Interviewer: The target is a bacterial 5'-nucleotidase C-terminal domain-containing protein.

Target sequence: MKVFALSLLVMLMTFAFADDPEHGAFLPAQAAADVLKDYAGADGAFLGAGLIKKTYVADDLSTLLQYPTDELVIVKLNGAQIKQALERSLSLYPEANSSFLQLSGFDVVFAKVSNNGQHIVQVKCNGSDLDESKNYQIAMPSSLGRGGLGYFKIWDKAKITKTFSGVTVETVLKGKRYVETSPRWVASGS

Starting minibinder sequence: EEELEGLSESMLEFYRKLVRKFAQGGPDMEEFEEEFKDFAEKNPDISDKDLFKFYDLLFNKLFN

Backbone model:
């Protein structure tokens, strides 16, 4: 009884501080994106909020997935296109939006109030400033990789450089445990 | 309702078409994405912000 109650309390404390996936960092999805990035050997990974369930099991990150049968792909984007995608994620801020990206390999500082429709203050990729002309490999579920969740103006299937044939995002995430990380979306002035 | 007030006639027509279509067979995300991409390409004068706001309105209506 006491051990069960302590375990429940710890889980409640962890989840009480998680943000909504549609307008800020959502730590379980960041952990899932990390697993996708590492499996793909990519520079980063994107998970869109519309591909994520509102409930999940911490011992099995595959339970986060709305579309578990999506294959894992790598999309080639330059830094300018990555910045465009990050701006698109913030385009309705502070309103929630299903296209909001959850990140691995990127740390973003943004302004809550836009400047001429732009929110991004700084982007780092794996600790270095984002280079707008450099090509990056970005792991994604195949539906997002084809330009889904409204990203079709920035990339489509022609930008997919690798498909892990027969490897679903469910297969990659199954049995993977949530590991808490720092938020990768941070508002400036905090 | 209030969410529909800001839509152009072409947006309202597309909204009604998709709501009717998916009411008959249920939502198919890949088909929705293709239809929306086609609409956006045929309406290049819609600002990116308005287009993205419209995308989110439809996505939530169809998949919520």
């Amino acid at each position: 009884m006491k051990v069960f109650a302590l375990s429940l309390l710890v889980m409640l404390m962890t989840f009480a501080f998680a943000d909504d996936p549609e307008h800020g960092a959502f730590l379980p999805a960041q952990a899932a994106a990390d697993v996708l990035k590492d499996y793909a050997g990519a520079d980063g990974a994107f998970l869109g909020a519309g591909l994520i369930k509102k409930t999940y099991v911490a011992d099995d990150l595959s339970t986060l997935l709305q579309y578990p049968t999506d294959e894992l792909v790598i999309v080639k984007l330059n830094g300018a296109q990555i910045k465009q995608a990050l701006e698109r994620s913030l385009s309705l801020y502070p309103e929630a939006n299903s296209s909001f990206l959850q990140l691995s390999g990127f740390d973003v500082v943004f302004a809550k109030v836009s400047n001429n429709g732009q929110h991004i203050v700084q982007v780092k990729c794996n600790g270095s400033d984002l280079d707008e002309s450099k090509n990056y490999q970005i792991a994604m579920p195949s539906s997002l990789g084809r330009g889904g969740l409204g990203y079709f103006k920035i990339w489509d299937k022609a930008k997919i450089t690798k498909t892990f044939s027969g490897v679903t995002v469910e297969t990659v995430l199954k049995g993977k445990r949530y590991v808490e990380t720092s938020p990768r979306w941070v508002a400036s002035g905090s | 309702e209030e969410e529909l007030e800001g839509l152009s006639e072409s947006m309202l027509e597309f909204y009604r078409k998709l709501v009717r279509k998916f009411a008959q067979g249920g939502p198919d995300m890949e088909e929705f994405e293709e239809e929306f991409k086609d609409f956006a390409e045929k309406n290049p004068d819609i600002s990116d912000k308005d287009l993205f706001k419209f995308y989110d309105l439809l996505f939530n209506k169809l998949f919520n």

Designer: All structures and binding outcomes here are computed predictions, not measurements.

Interviewer: What happens when the binder takes M29G, K37W and F52V together?

Designer: The modelled interface deteriorates sharply. In the starting design, M29 and K37 on helix 2 rest against the target's Y67 and F152, respectively, while F52 on helix 3 meets its R88 and S91. The candidate has no reliable docked position, so I can't describe new contacts or blame any single mutation.

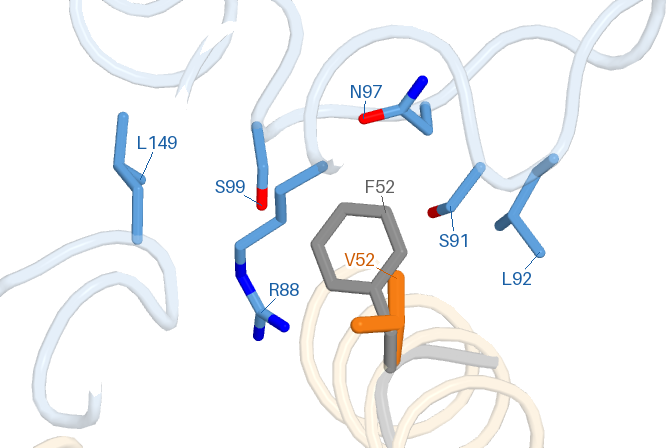
F52V is overlaid on the earlier design's pose near target R88, S91 and L92, with the old side chain gray, the new one orange and target residues blue. Throughout, dashed lines are the polar contacts of just the one model drawn; the description keeps to bonds found in a majority of the models.

Interviewer: And K37G alone?

Designer: It is predicted to weaken binding greatly. Lysine's hydrocarbon stem lies against the target's F152 ring, whereas glycine makes no lasting contact. Losing that cover probably matters, and glycine may also loosen helix 2.

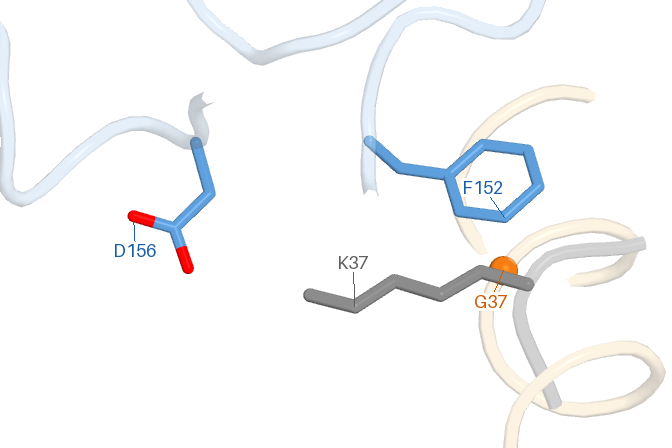
K37G is shown with target F152 and D156.

Interviewer: How about K53N, on helix 3?

Designer: The modelled interface deteriorates. K53 leans on the target's L92, which asparagine only grazes. A short, polar amide seems a poor substitute for lysine's long carbon chain beside a leucine.

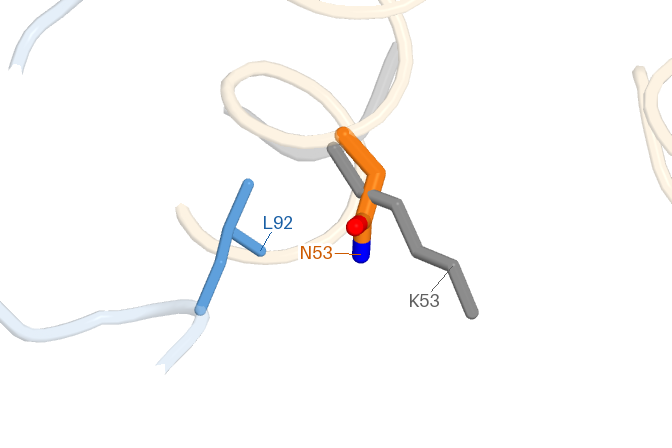
K53N is shown with target L92.

Interviewer: What does F59L do on the same helix?

Designer: Predicted binding weakens. F59 sits against the target's G50, S98 and L149, but leucine just brushes S98. Elsewhere, binder Y55 loses target G150 and binder D56 trades packing on L92 for S98, while binder K49 picks up L92. Hydrophobicity alone apparently isn't enough at 59, where a broad ring reaches more surface.

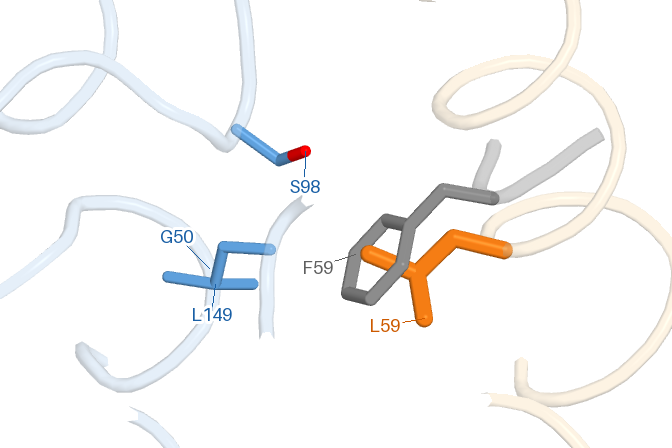
F59L is shown with target G50, S98 and L149.

Interviewer: What about E33D, on helix 2?

Designer: The modelled interface improves, and this candidate becomes the parent sequence, the best so far and the base for further mutations. Glutamate touches the target's G148 and hydrogen-bonds to the backbone of L149. Aspartate keeps only the G148 contact, while binder M29 gains one with target L51. The shorter acid may let the helix settle better against this loop, though the contacts don't fully explain the gain.

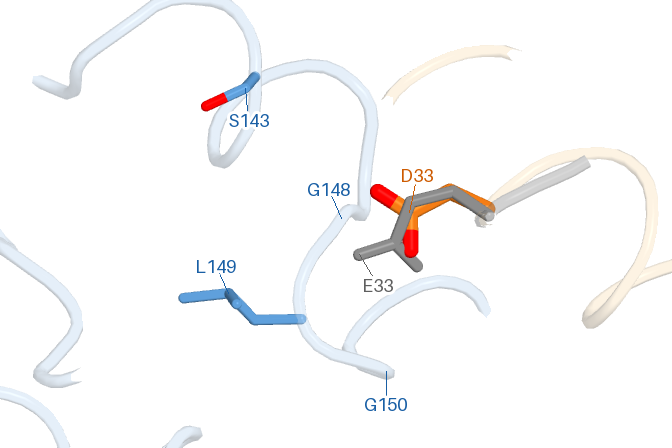
E33D is shown with target S143, G148, L149 and G150.

Interviewer: How does D56E fare on that parent sequence?

Designer: Predicted binding is about the same, so we keep aspartate. Both acids touch the target's L92 and hydrogen-bond to the side chain and backbone of S98. Glutamate adds packing against N97 and S98 without evident benefit, suggesting that the shared hydrogen bonds matter more than the length.

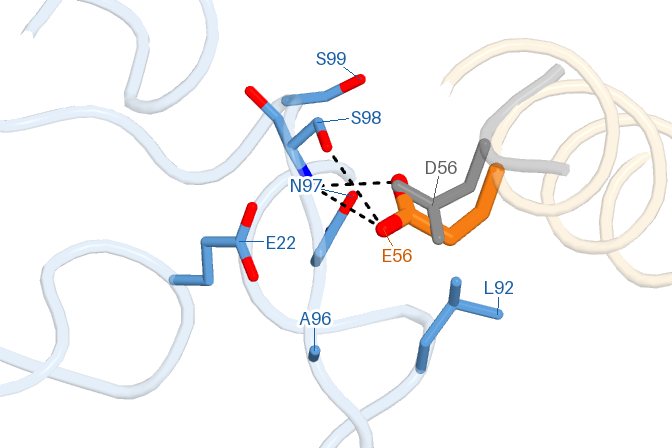
D56E is shown with target L92, A96, N97 and S98.

Interviewer: And E30Q, on helix 2?

Designer: The modelled interface holds steady, and the mutation isn't kept. E30 lies against the target's R146 and forms a salt bridge with it. Neutral glutamine preserves the packing without the bridge, so the charge seems dispensable.

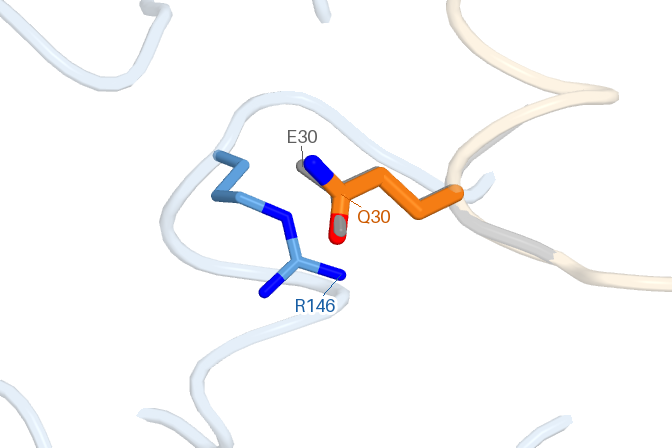
E30Q is shown with target R146.

Interviewer: What if the mutation is E30D?

Designer: There is little predicted change, and E30 stays. Aspartate retains the salt bridge to target R146 but gives up the packing. Either interaction may suffice, or this position may simply contribute little.

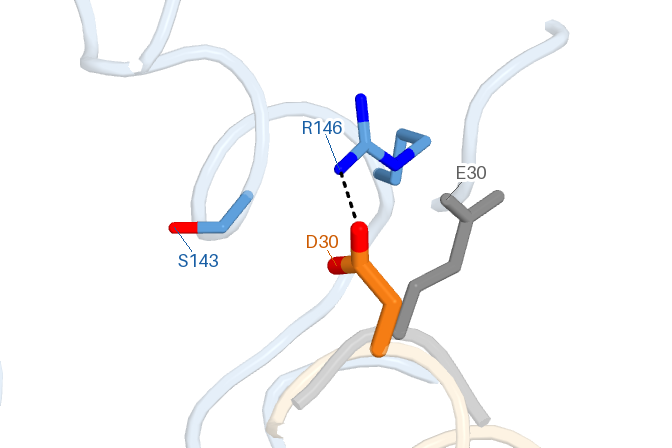
E30D is shown with target S143 and R146.

Interviewer: What comes of D33K?

Designer: A large deterioration of the modelled interface. Aspartate fits against the target's G148, but with lysine the binder finds no dependable pose. A long, positive side chain could crowd that loop or be repelled by the target's nearby R146. Both would fit the preference for a short acid, but they remain inferences.

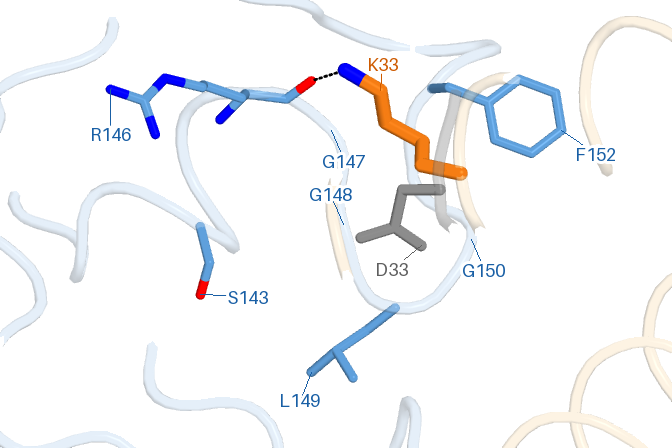
D33K is shown with target R146, G148, L149 and neighboring residues.

Interviewer: How does a candidate combining F36L, F52L and F59W do?

Designer: It comes out roughly level in the predictions, so the parent sequence stands. L36 still touches the target's F152. L52 keeps R88 and exchanges S91 for L92, which binder K49 also reaches. W59 retains phenylalanine's partners, G50, S98 and L149, and extends to Y67. The larger ring seems to be accommodated, although gains and losses among these mutations could cancel.

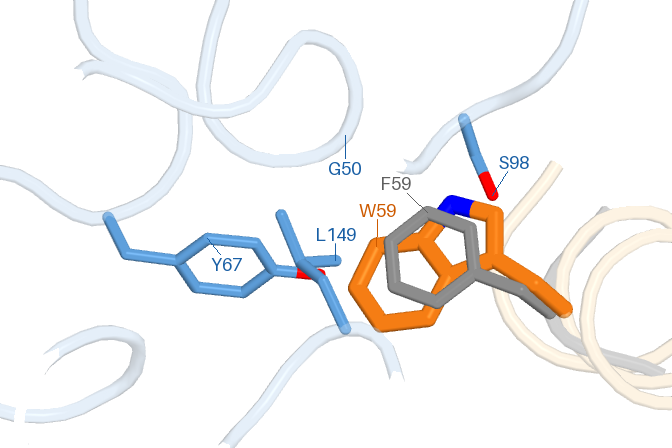
F59W is shown with target G50, Y67, S98 and L149.

Interviewer: And F59A by itself?

Designer: That is predicted to weaken binding severely. Alanine keeps no stable hold on the target's G50, S98 or L149, and binder M29 slips off target L51. With leucine costly and alanine much more so, this patch appears to need a large, flat side chain to cover it.

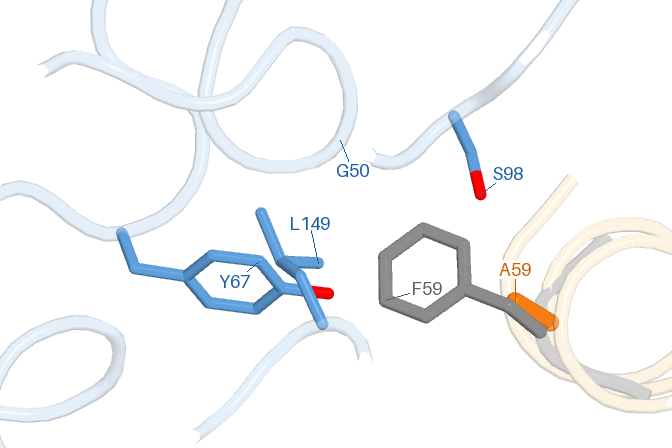
F59A is shown with target G50, Y67, S98 and L149.

Interviewer: What does K37W do without accompanying mutations?

Designer: The modelled interface deteriorates. In this parent sequence, K37 both touches the target's F152 and forms a salt bridge with D156. Tryptophan contacts G150, F152 and K153, and binder Y55 gains a hydrogen bond to the G150 backbone. However, the salt bridge goes, and binder F36 and A40 both lose F152. The bulky ring probably displaces its neighbors, whereas slender lysine shares F152 with them.

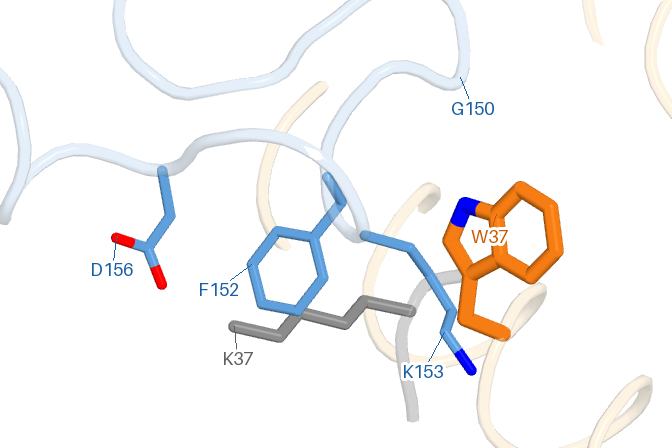
K37W is shown with target G150, F152, K153 and D156.

Interviewer: What is the result of F52A?

Designer: It is predicted to strengthen binding, so it joins E33D in the parent sequence. Phenylalanine presses against the target's R88 and S91, while alanine only skims those residues and L92. No substantial new contact explains the gain. Perhaps the ring is an awkward fit against that target helix. The earlier valine and leucine came with other mutations, so they can't establish a size trend.

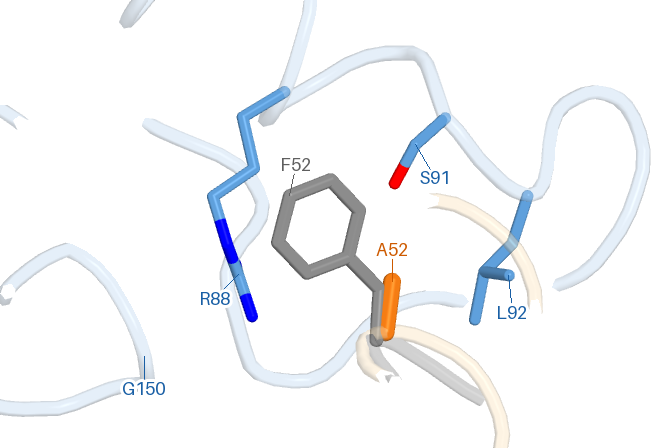
F52A is shown with target R88, S91, L92 and G150.

Interviewer: With A52 in place, what does D56E do?

Designer: Predicted binding barely moves, and D56 remains. Glutamate again preserves the L92 contact and the hydrogen bonds to target S98, adding packing on N97 and S98. Binder D33 gains a hydrogen bond to the target's L149 backbone, while binder M29 loses L51 and L149. Either acid seems to serve in both backgrounds.

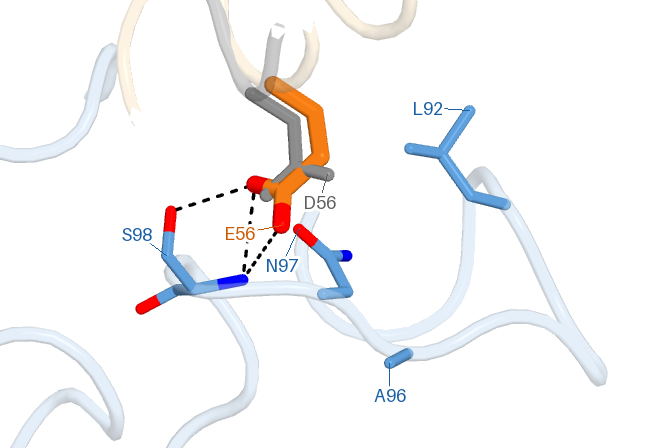
D56E is shown with target L92, A96, N97 and S98.

Interviewer: How about L18Q, M29L and K37R together?

Designer: The modelled interface improves, and all three enter the parent sequence. Position 18, on helix 1, has no persistent target contact before or after. M29 touches the target's L51, Y67, S143 and L149, whereas leucine keeps only Y67. R37 maintains lysine's F152 contact and D156 salt bridge, and also packs against D156. This candidate can't tell us which mutation is responsible.

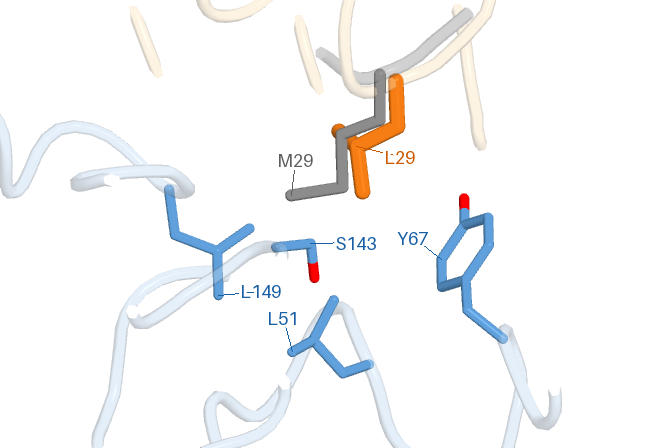
M29L is shown with target L51, Y67, S143 and L149.

Interviewer: What happens with Y55I, D56E and F63E, all on helix 3?

Designer: Together they are predicted to weaken binding. Y55 lies against the target's L149 and G150 and hydrogen-bonds to the L149 backbone. Isoleucine, with no hydroxyl, keeps just the L149 packing. E56 holds its hydrogen bonds to S98 but shifts from L92 to A96. F63 only grazes target Y67, while E63 hydrogen-bonds to it and touches Q66.

Elsewhere, the salt bridge to target R146 passes from binder E30 to D33, and binder R37 stops packing on D156. Binder L29 and K49 gain target S143 and L92, respectively. Since D56E alone is neutral in earlier backgrounds, I suspect the lost tyrosine, but F63E or the combination could be responsible.

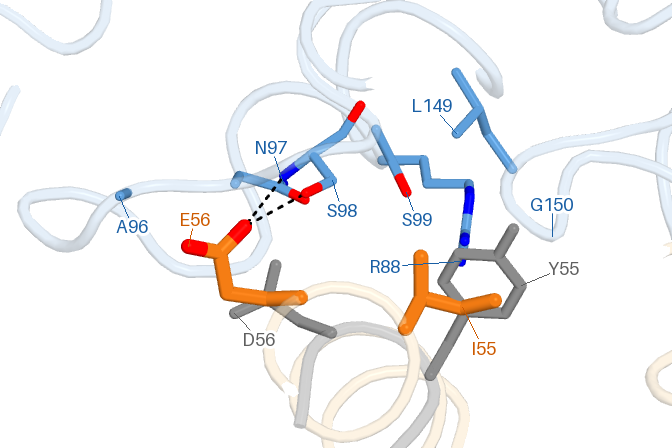
Y55I and D56E are shown with target A96, S98, L149 and G150.

Interviewer: And R37K?

Designer: The modelled interface is essentially unchanged, so R37 stays. Lysine loses the packing against target D156 but keeps the salt bridge and the F152 contact. Either long, positive side chain seems suitable. That suggests the earlier gain owes more to L18Q or M29L, though neither is tested alone.

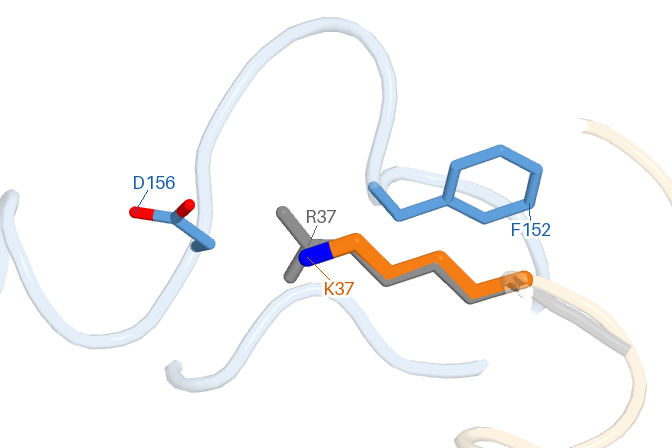
R37K is shown with target F152 and D156.

Interviewer: Which design is best overall?

Designer: The one carrying L18Q, M29L, E33D, K37R and F52A. It is predicted to bind far more strongly than the starting design, and its interface is modelled with confidence.

Final sequence: EEELEGLSESMLEFYRKQVRKFAQGGPDLEEFDEEFRDFAEKNPDISDKDLAKFYDLLFNKLFN

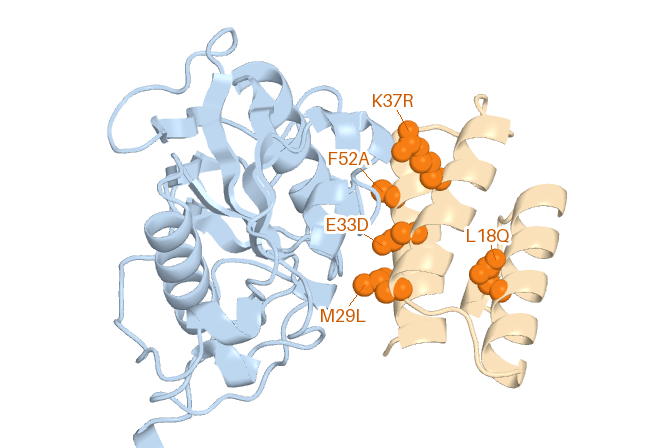
The final complex shows the target in pale blue and the binder in pale orange, with side chains that differ from the start as orange spheres.

Interviewer: What does this target want from a binder?

Designer: On helix 2, the predictions favor a short acid at 33 against the target's G148, and lysine or arginine at 37 to span F152 and D156. Binder F36 and A40 also cover F152, and L29 meets Y67. Position 30, facing R146, accepts either acid or glutamine.

On helix 3, they favor a large aromatic at 59 over the target's G50, S98 and L149, either acid at 56 to hydrogen-bond with S98, lysine at 53 against L92, and alanine over phenylalanine at 52. Tyrosine at 55 looks worth keeping for the L149 backbone, on less direct evidence. Binder D48 pairs with target K153, though it is never varied.

The predictions argue against lysine at 33, glycine or tryptophan at 37, asparagine at 53, and leucine or alanine at 59. They also discourage adding bulk merely to touch more of the target, since smaller side chains do better at both 33 and 52.